Nanobody design against a gammaproteobacterial STAS/SEC14 domain protein

The target is a STAS/SEC14 domain-containing protein from Gammaproteobacteria, possibly one domain of a longer chain. The site combines its N-terminal strand with the face of a helix.

Target sequence: MKGQITITHEGDHIKVLADGEKSYQFAEALWSQVIDECQKNQCFNVLGIATTTVPIETYDALEMADLFERLEIDGQYRIAWVEMNPEAYRTIFFIESVLSNRGLPGRVFLEVEEARNWLLKASHS

Starting binder, a nanobody of 122 residues: QVQLVESGGGLVQPGGSLRLSCAASGFISGIYYMGWYRQAPGKQRELVARFVSWFLEVYADSVKGRFTISGDNAKNTVYLQMNSLKPEDTAVYYCNAATRLSPGKGDYEQYWGQGTQVTVSS

This is the structural model for those sequences.
Amino acid sequence: MKGQITITHEGDHIKVLADGEKSYQFAEALWSQVIDECQKNQCFNVLGIATTTVPIETYDALEMADLFERLEIDGQYRIAWVEMNPEAYRTIFFIESVLSNRGLPGRVFLEVEEARNWLLKASHS
Amino acid sequence: QVQLVESGGGLVQPGGSLRLSCAASGFISGIYYMGWYRQAPGKQRELVARFVSWFLEVYADSVKGRFTISGDNAKNTVYLQMNSLKPEDTAVYYCNAATRLSPGKGDYEQYWGQGTQVTVSS
Repeated sequence: MKGQITITHEGDHIKVLADGEKSYQFAEALWSQVIDECQKNQCFNVLGIATTTVPIETYDALEMADLFERLEIDGQYRIAWVEMNPEAYRTIFFIESVLSNRGLPGRVFLEVEEARNWLLKASHS
Repeated sequence: QVQLVESGGGLVQPGGSLRLSCAASGFISGIYYMGWYRQAPGKQRELVARFVSWFLEVYADSVKGRFTISGDNAKNTVYLQMNSLKPEDTAVYYCNAATRLSPGKGDYEQYWGQGTQVTVSS
């Protein structure tokens, strides 16, 4: 088993729990499935929670931006990603910056409740 | 012509187990994902489990820890091991498979099986 995710539609957002080796193959499969669920449920708020602790190389940021563009993940989506391991947070934060520079969605948090509050506050406005 | 052939449904008591299988027959190139949805009477069809790129296991929260999906790429076949079955698992289970229509896009051609009944009751 190389990777496992759990996807739940919780009314006003899609929740994704991700457990597995961090790799481009894992990311591609994960985001393809998340986008599929968003479209099927017509729900474009995404809360992702990473449970893995494996560090990600910084060059992965450009591949993630390319992936988002290929999957047409645009401003229709509101994405909060939680990385609770502080060592991984810096790498993921860099990915957020690369995404932002290309006008792509995604914001990174260390804590689930902060991410949920950010994600759902905009949905209520 | 592609057909999905399901087997393994049936009647079982709470706490029991069943193993579903689904094989794609006919010529099919590049299955990207394959798995299972279910639909109980009066409810919407929902994802149960999916095997993506013969690599990633995807589960609904309601079945995680009880159901395990696996697959055999060489046979274009997936299996769903269902343990600790509950009455709320009663539904028609549909096999679903998809091939990508365009590289790097979310366009899929989807295939569906006819469904197999799973009934969990005393």

The target's strand runs from G3 to T8, preceded by M1 and K2, and the helical part of the site spans Q25 to K40. In the starting design, binder E57 and Y59 pair with the strand through backbone hydrogen bonds. Numbering is sequential along each chain and follows no antibody scheme.

All structures and binding effects here are computed, not measured, and may be mistaken. Each round edits the parent, the best design so far, and is compared with it.

Round 1 changes Y to Q at position 33 and F to L at position 55. Binder Y33, in CDR1, grazes target Q33 and D36, while F55, in CDR2, rests against target K2, Q25 and F26. The variant ranks lower and cannot be placed reliably on the target. Each edit removes an aromatic ring, and either loss could be responsible.

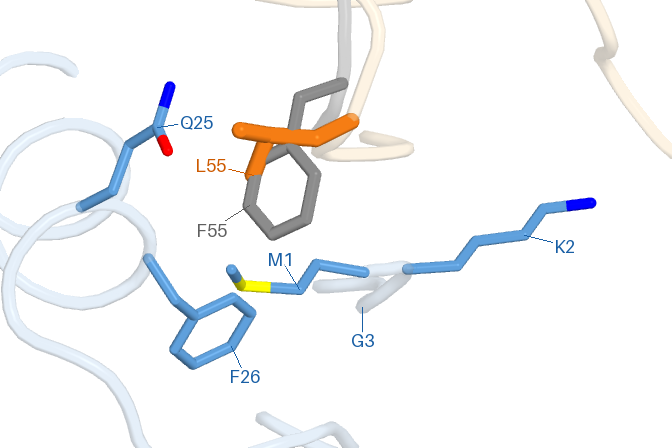
F to L at position 55 near target K2, Q25 and F26, with the old side chain gray, the new one orange and target residues blue. Dashes in these pictures mark polar contacts in a single prediction; the text goes by what most predictions agree on, which may be fewer bonds.

Round 2 changes V to A at position 52 and R to E at position 100. V52 touches target Q33, and R100, in CDR3, forms a salt bridge with target E28. Predicted binding is weaker, and the binder's placement is uncertain. Alanine offers less surface, and glutamate would face a like charge, so both edits are plausible causes.

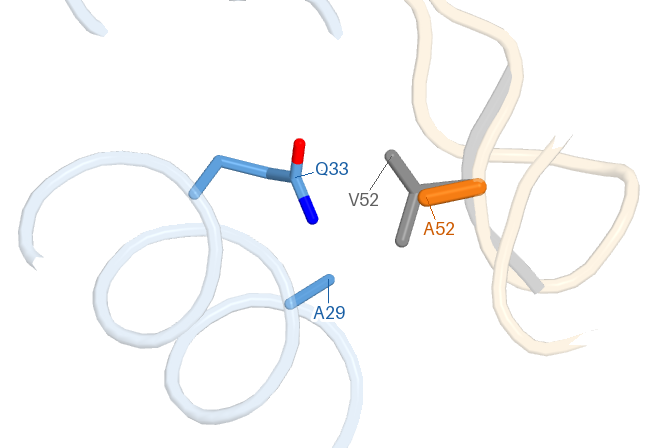
V to A at position 52, laid onto the parent's pose, with target A29 and Q33.

Round 3 changes Q to E at position 110, a CDR3 residue with no steady target contact. This design is a better predicted binder and becomes the parent. E110 makes no steady contact either. Elsewhere, binder Y32 gains hydrogen bonds to target Q33 and D36, and Y108 settles against D36. The binder loses R50's salt bridge to target D36, Y59's backbone bond to I7 and K64's hydrogen bond to Q4. Attraction to target K40 may help, but the contacts do not establish a reason.

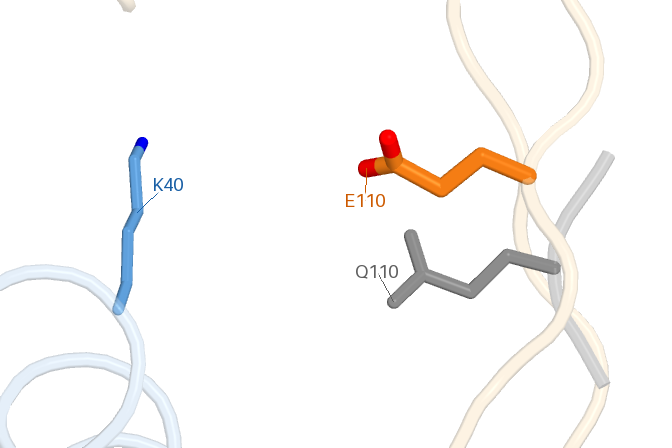
Q to E at position 110, with target K40.

Round 4 changes Y to F at position 32, F to I at 55 and G to Y at 104. Y32 touches target S32 and hydrogen-bonds to Q33 and D36, F55 lies against target Q25 and F26, and G104 brushes target L71 and E72. The variant is expected to be a much weaker binder, and no dependable complex emerges. The lost hydroxyl at 32 and the lost ring at 55 are both suspects, though the three edits cannot be separated.

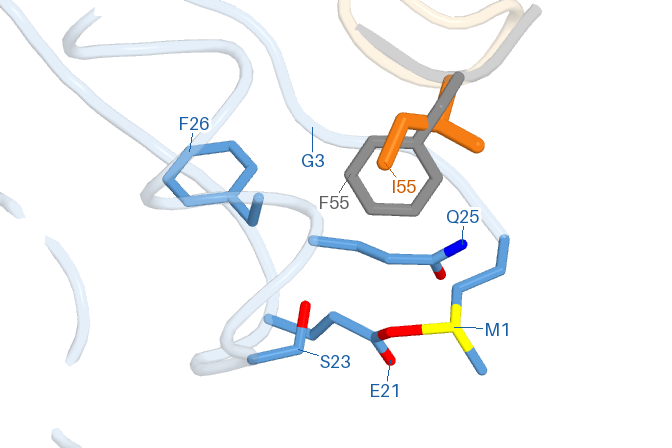
F to I at position 55, with target residues including M1, Q25 and F26.

Round 5 changes R to S at position 50 and F to L at position 55. R50, in CDR2, hydrogen-bonds to target Q33, and F55 contacts target Q25 and F26. The pair is expected to reduce affinity, and the docking is unresolved. Serine is probably too short to replace arginine's bond, and leucine again removes the broad, flat surface at 55.

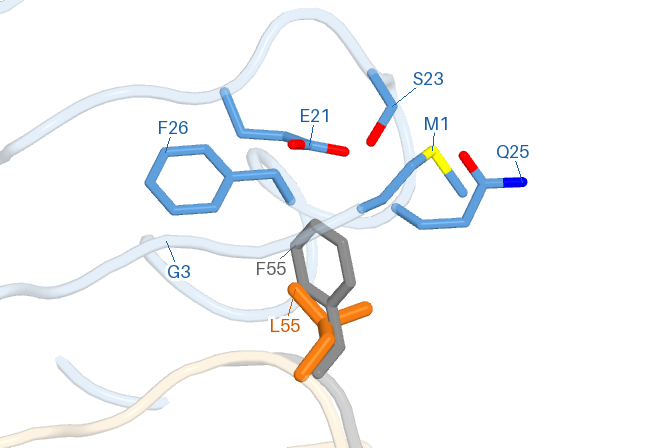
F to L at position 55, with target residues including G3, Q25 and F26.

Round 6 changes L to E at position 56 and Y to R at position 59, both in CDR2. L56 sits between the target's strand and helix, touching G3, Q4, I5, F26 and A29. Y59 leans on target Q4 and makes a backbone bond with I5. The design ranks far lower, without a trustworthy pose. Burying a charge in the largely nonpolar space around 56 is likely costly, although R59 may contribute.

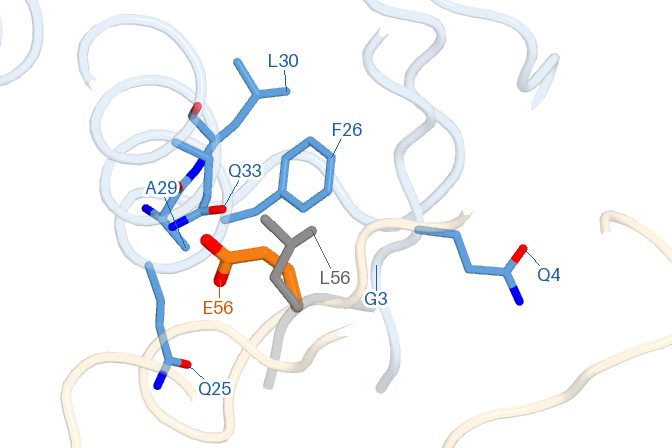
L to E at position 56, laid onto the parent's pose, with target residues including G3, F26 and A29.

Round 7 changes only L to F at position 56, the residue nestled among target G3, Q4, I5, F26 and A29. The variant is predicted to bind much more weakly and finds no clear position on the target. Phenylalanine is also hydrophobic, so size and shape are the likely problem. A rigid ring may not fit where leucine does.

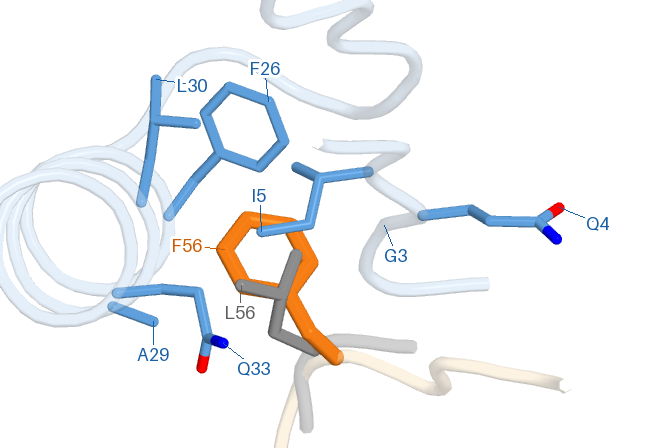
L to F at position 56, with target residues including I5, F26, A29 and L30.

Round 8 changes R to A at position 50, G to D at 106 and Y to F at 108. R50 hydrogen-bonds to target Q33. In CDR3, G106 lightly touches target D36 and Y108 rests on it. The result is a far poorer predicted binder whose placement is in doubt. Alanine cannot make arginine's bond, and aspartate would bring negative charge toward target D36, but no edit is tested alone.

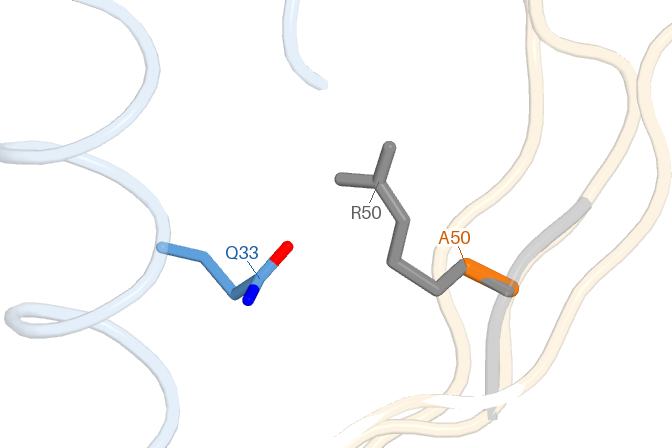
R to A at position 50, laid onto the parent's pose, with target Q33.

Round 9 changes V to I at position 52, where valine meets target Q33 on the helix. The variant ranks much lower, with no reliable bound arrangement. Isoleucine adds just one carbon, which suggests very little spare room here. The alanine result in round 2 is compatible with a close fit for valine, though it came with a second edit.

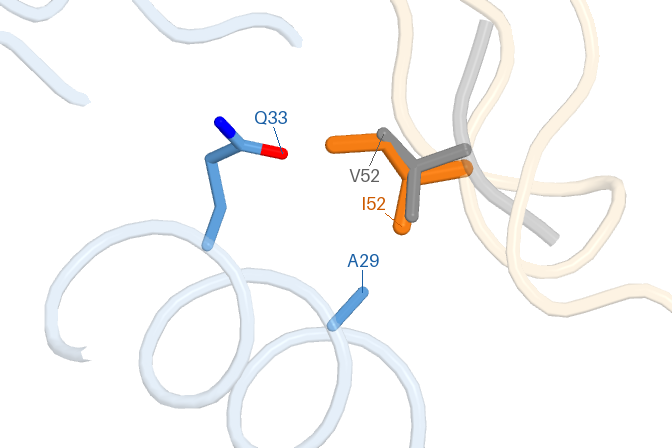
V to I at position 52, with target A29 and Q33.

Round 10 changes Y to E at position 32 and V to K at position 58. Y32 contacts target S32 and hydrogen-bonds to Q33 and D36, while V58 lies against target I5. The edits are expected to reduce affinity sharply, and the pose is uncertain. Either could be a mismatch, since one puts an acid near target D36 and the other sets a charge against a hydrophobic side chain.

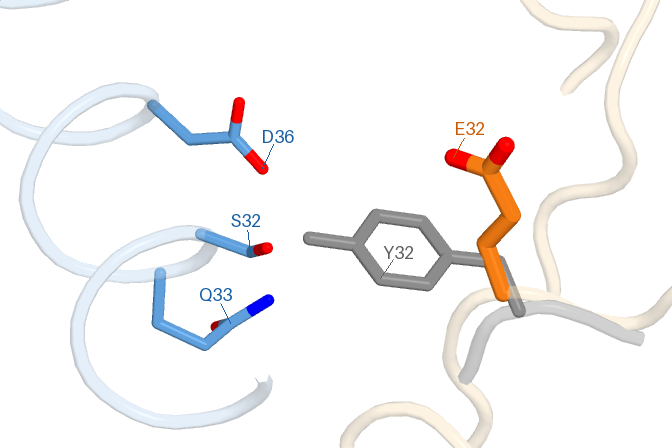
Y to E at position 32, laid onto the parent's pose, with target S32, Q33 and D36.

Round 11 changes F to W at position 55 and Y to K at position 108. F55 touches target Q25 and F26, and Y108 touches target D36. The variant is predicted to bind much more tightly and becomes the parent. W55 keeps those contacts and also covers target M1, K2 and G3. K108 forms a salt bridge with target D36, though it lies near the like charge of K40.

Elsewhere, binder Y37 hydrogen-bonds to target E37 and touches K40, and R50 regains its salt bridge to target D36. Binder Y32 loses its hydrogen bonds to target Q33 and D36, and R100 loses one to target S32. The wider ring and the new charge pair both look helpful, but their shares are unknown.

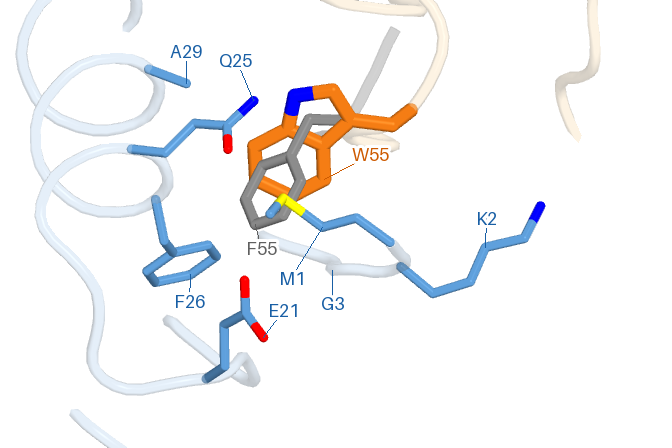
F to W at position 55, with target residues including M1, K2, G3, Q25 and F26.

Round 12 changes V to Y at position 58 and K to H at position 108. V58 sits against target I5 and I7, and K108 pairs with target D36 close to K40. This design ranks far lower and cannot be docked with confidence. Tyrosine may crowd the strand, while histidine, shorter and mostly uncharged, is unlikely to keep the salt bridge.

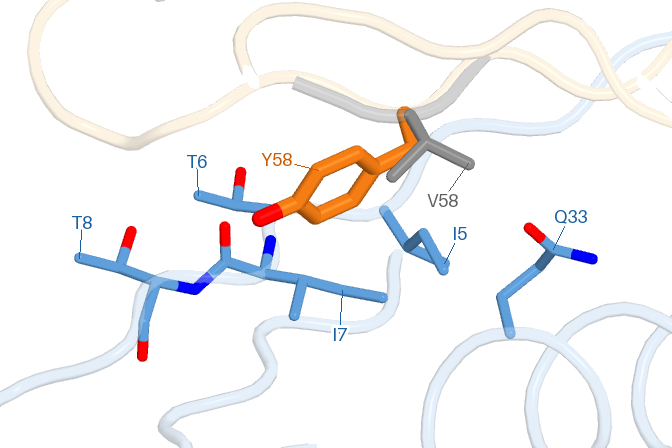
V to Y at position 58, laid onto the parent's pose, with target residues including I5, I7 and Q33.

Round 13 changes W to L at position 55 and E to D at position 110. W55 spans target M1, K2, G3, Q25 and F26. In this parent, E110 forms a salt bridge with target K40, near the like charge of D36. A much weaker binder is expected. L55 retains only target Q25, and D110 has no steady contact. Binder Y37 lets go of target E37 and K40, and Y59 no longer rests on target Q4. Both replacements seem too small to reach the old partners.

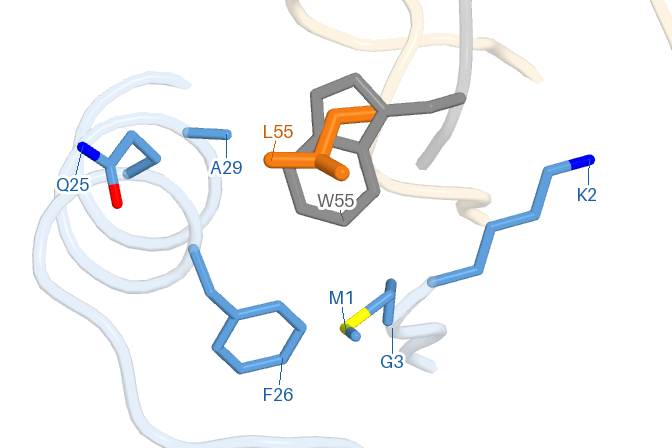
W to L at position 55, with target residues including M1, K2, Q25 and F26.

Round 14 changes G to N at position 106 and E to N at position 110. G106 has no steady contact in this parent, and E110 pairs with target K40. The variant is a much poorer predicted binder. N106 only skims target S32, I35 and D36, and N110 holds no steady contact. Binder Y37 again loses target E37 and K40, and W55 loses target M1. Together with round 13, this suggests that glutamate's charge and reach help secure this end of the helix, though neither round isolates it.

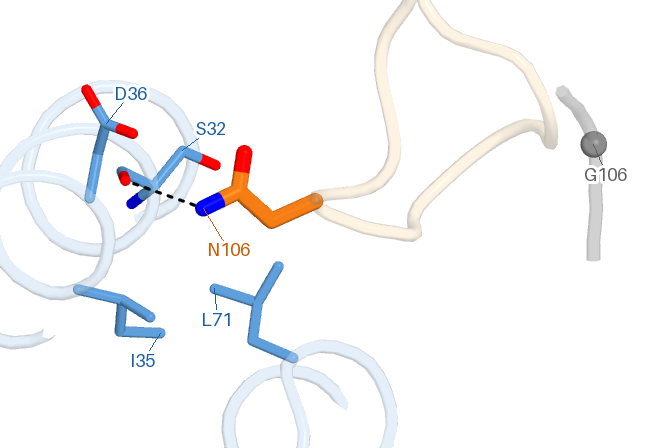
G to N at position 106, with the parent laid onto the new pose, near target S32, I35, D36 and L71.

Round 15 changes S to G at position 53 in CDR2, along with G to L at 104 and G to I at 106 in CDR3. None of the old residues touches the target steadily. The design ranks higher and becomes the parent. The new residues make no steady contact either, but W55 now reaches target A29, and binder D61 trades a backbone bond to target T8 for one to I7. Altered loop shape or flexibility could be involved, but there is no direct explanation in the contacts.

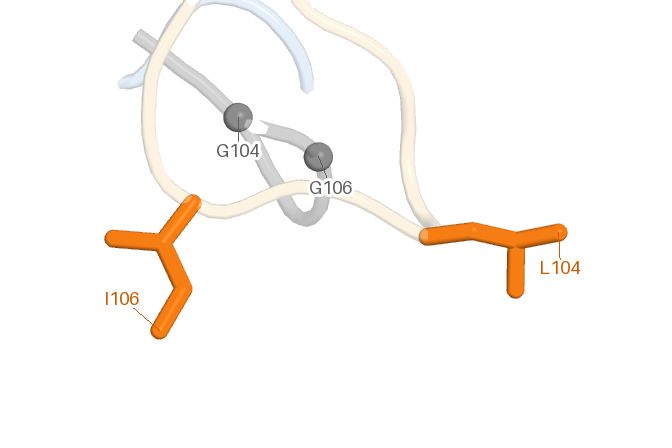
G to L at position 104 and G to I at 106, with the parent laid onto the new pose and no target residue close enough to draw.

Round 16 changes I to T at position 28 and G to D at position 30, two CDR1 residues without steady target contacts. The pair is expected to enhance affinity and is carried forward. Binder T28 and D30 also stay clear of the target. More polar residues may suit this loop, but the interface does not explain the gain.

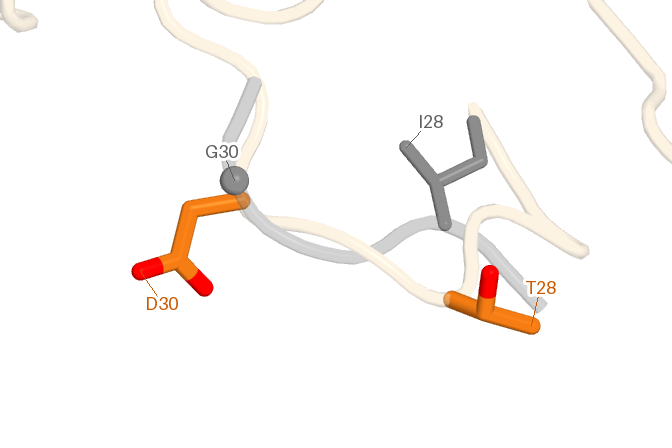
I to T at position 28 and G to D at 30, with no target residue close enough to draw.

Round 17 changes Y to L at position 33, where the tyrosine now rests on target S32. The variant is predicted to bind far more weakly. Binder L33 only grazes target Q33. Binder L47 loses target I7, V52 loses target A29 and V58 loses target Q33, while Y37 gains a hydrogen bond to target K40 and R50 a salt bridge to target E37. The ring probably helps seat the binder against the helix, which also fits the glutamine result in round 1.

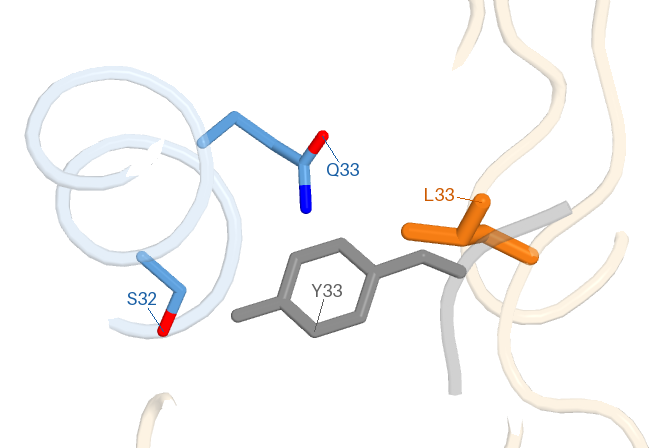
Y to L at position 33, with target S32 and Q33.

The best design overall is that of round 16, which carries the edits from rounds 3, 11, 15 and 16. It ranks far higher than the start, and its interface is predicted with confidence.

Final sequence: QVQLVESGGGLVQPGGSLRLSCAASGFTSDIYYMGWYRQAPGKQRELVARFVGWWLEVYADSVKGRFTISGDNAKNTVYLQMNSLKPEDTAVYYCNAATRLSPLKIDKEEYWGQGTQVTVSS

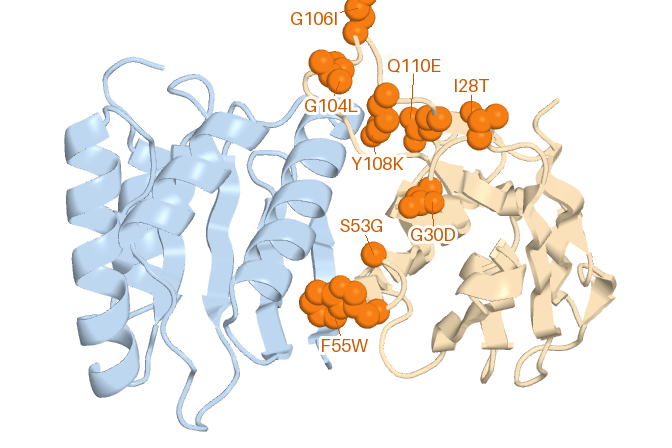
The final complex, with the target pale blue, the binder pale orange and side chains that differ from the start as orange spheres.

The predictions favor a binder that grips the target's strand and helix together. Binder E57, Y59 and D61 pair with the strand through their backbones, and K64 hydrogen-bonds to target Q4 and T6. Nearby, compact nonpolar side chains are favored: valine at 52 against target A29 and Q33, leucine at 56 between strand and helix, and valine at 58 against target I5 and I7. Position 55 appears to want a broad aromatic ring, with tryptophan covering the target's N-terminus, Q25, F26 and A29.

Along the helix, the predictions favor tyrosine at binder positions 33 and 37 and long, complementary charges. Binder R100 meets target E28, R50 and K108 meet target D36, and E110 meets target K40. They disfavor extra bulk at 52 or 56 and losing the ring at 33, each shown by a single edit. Combined edits also argue, less firmly, against charge at 56 or 58, an aliphatic residue at 55, and shortening, neutralizing or reversing the side chains that form the salt bridges.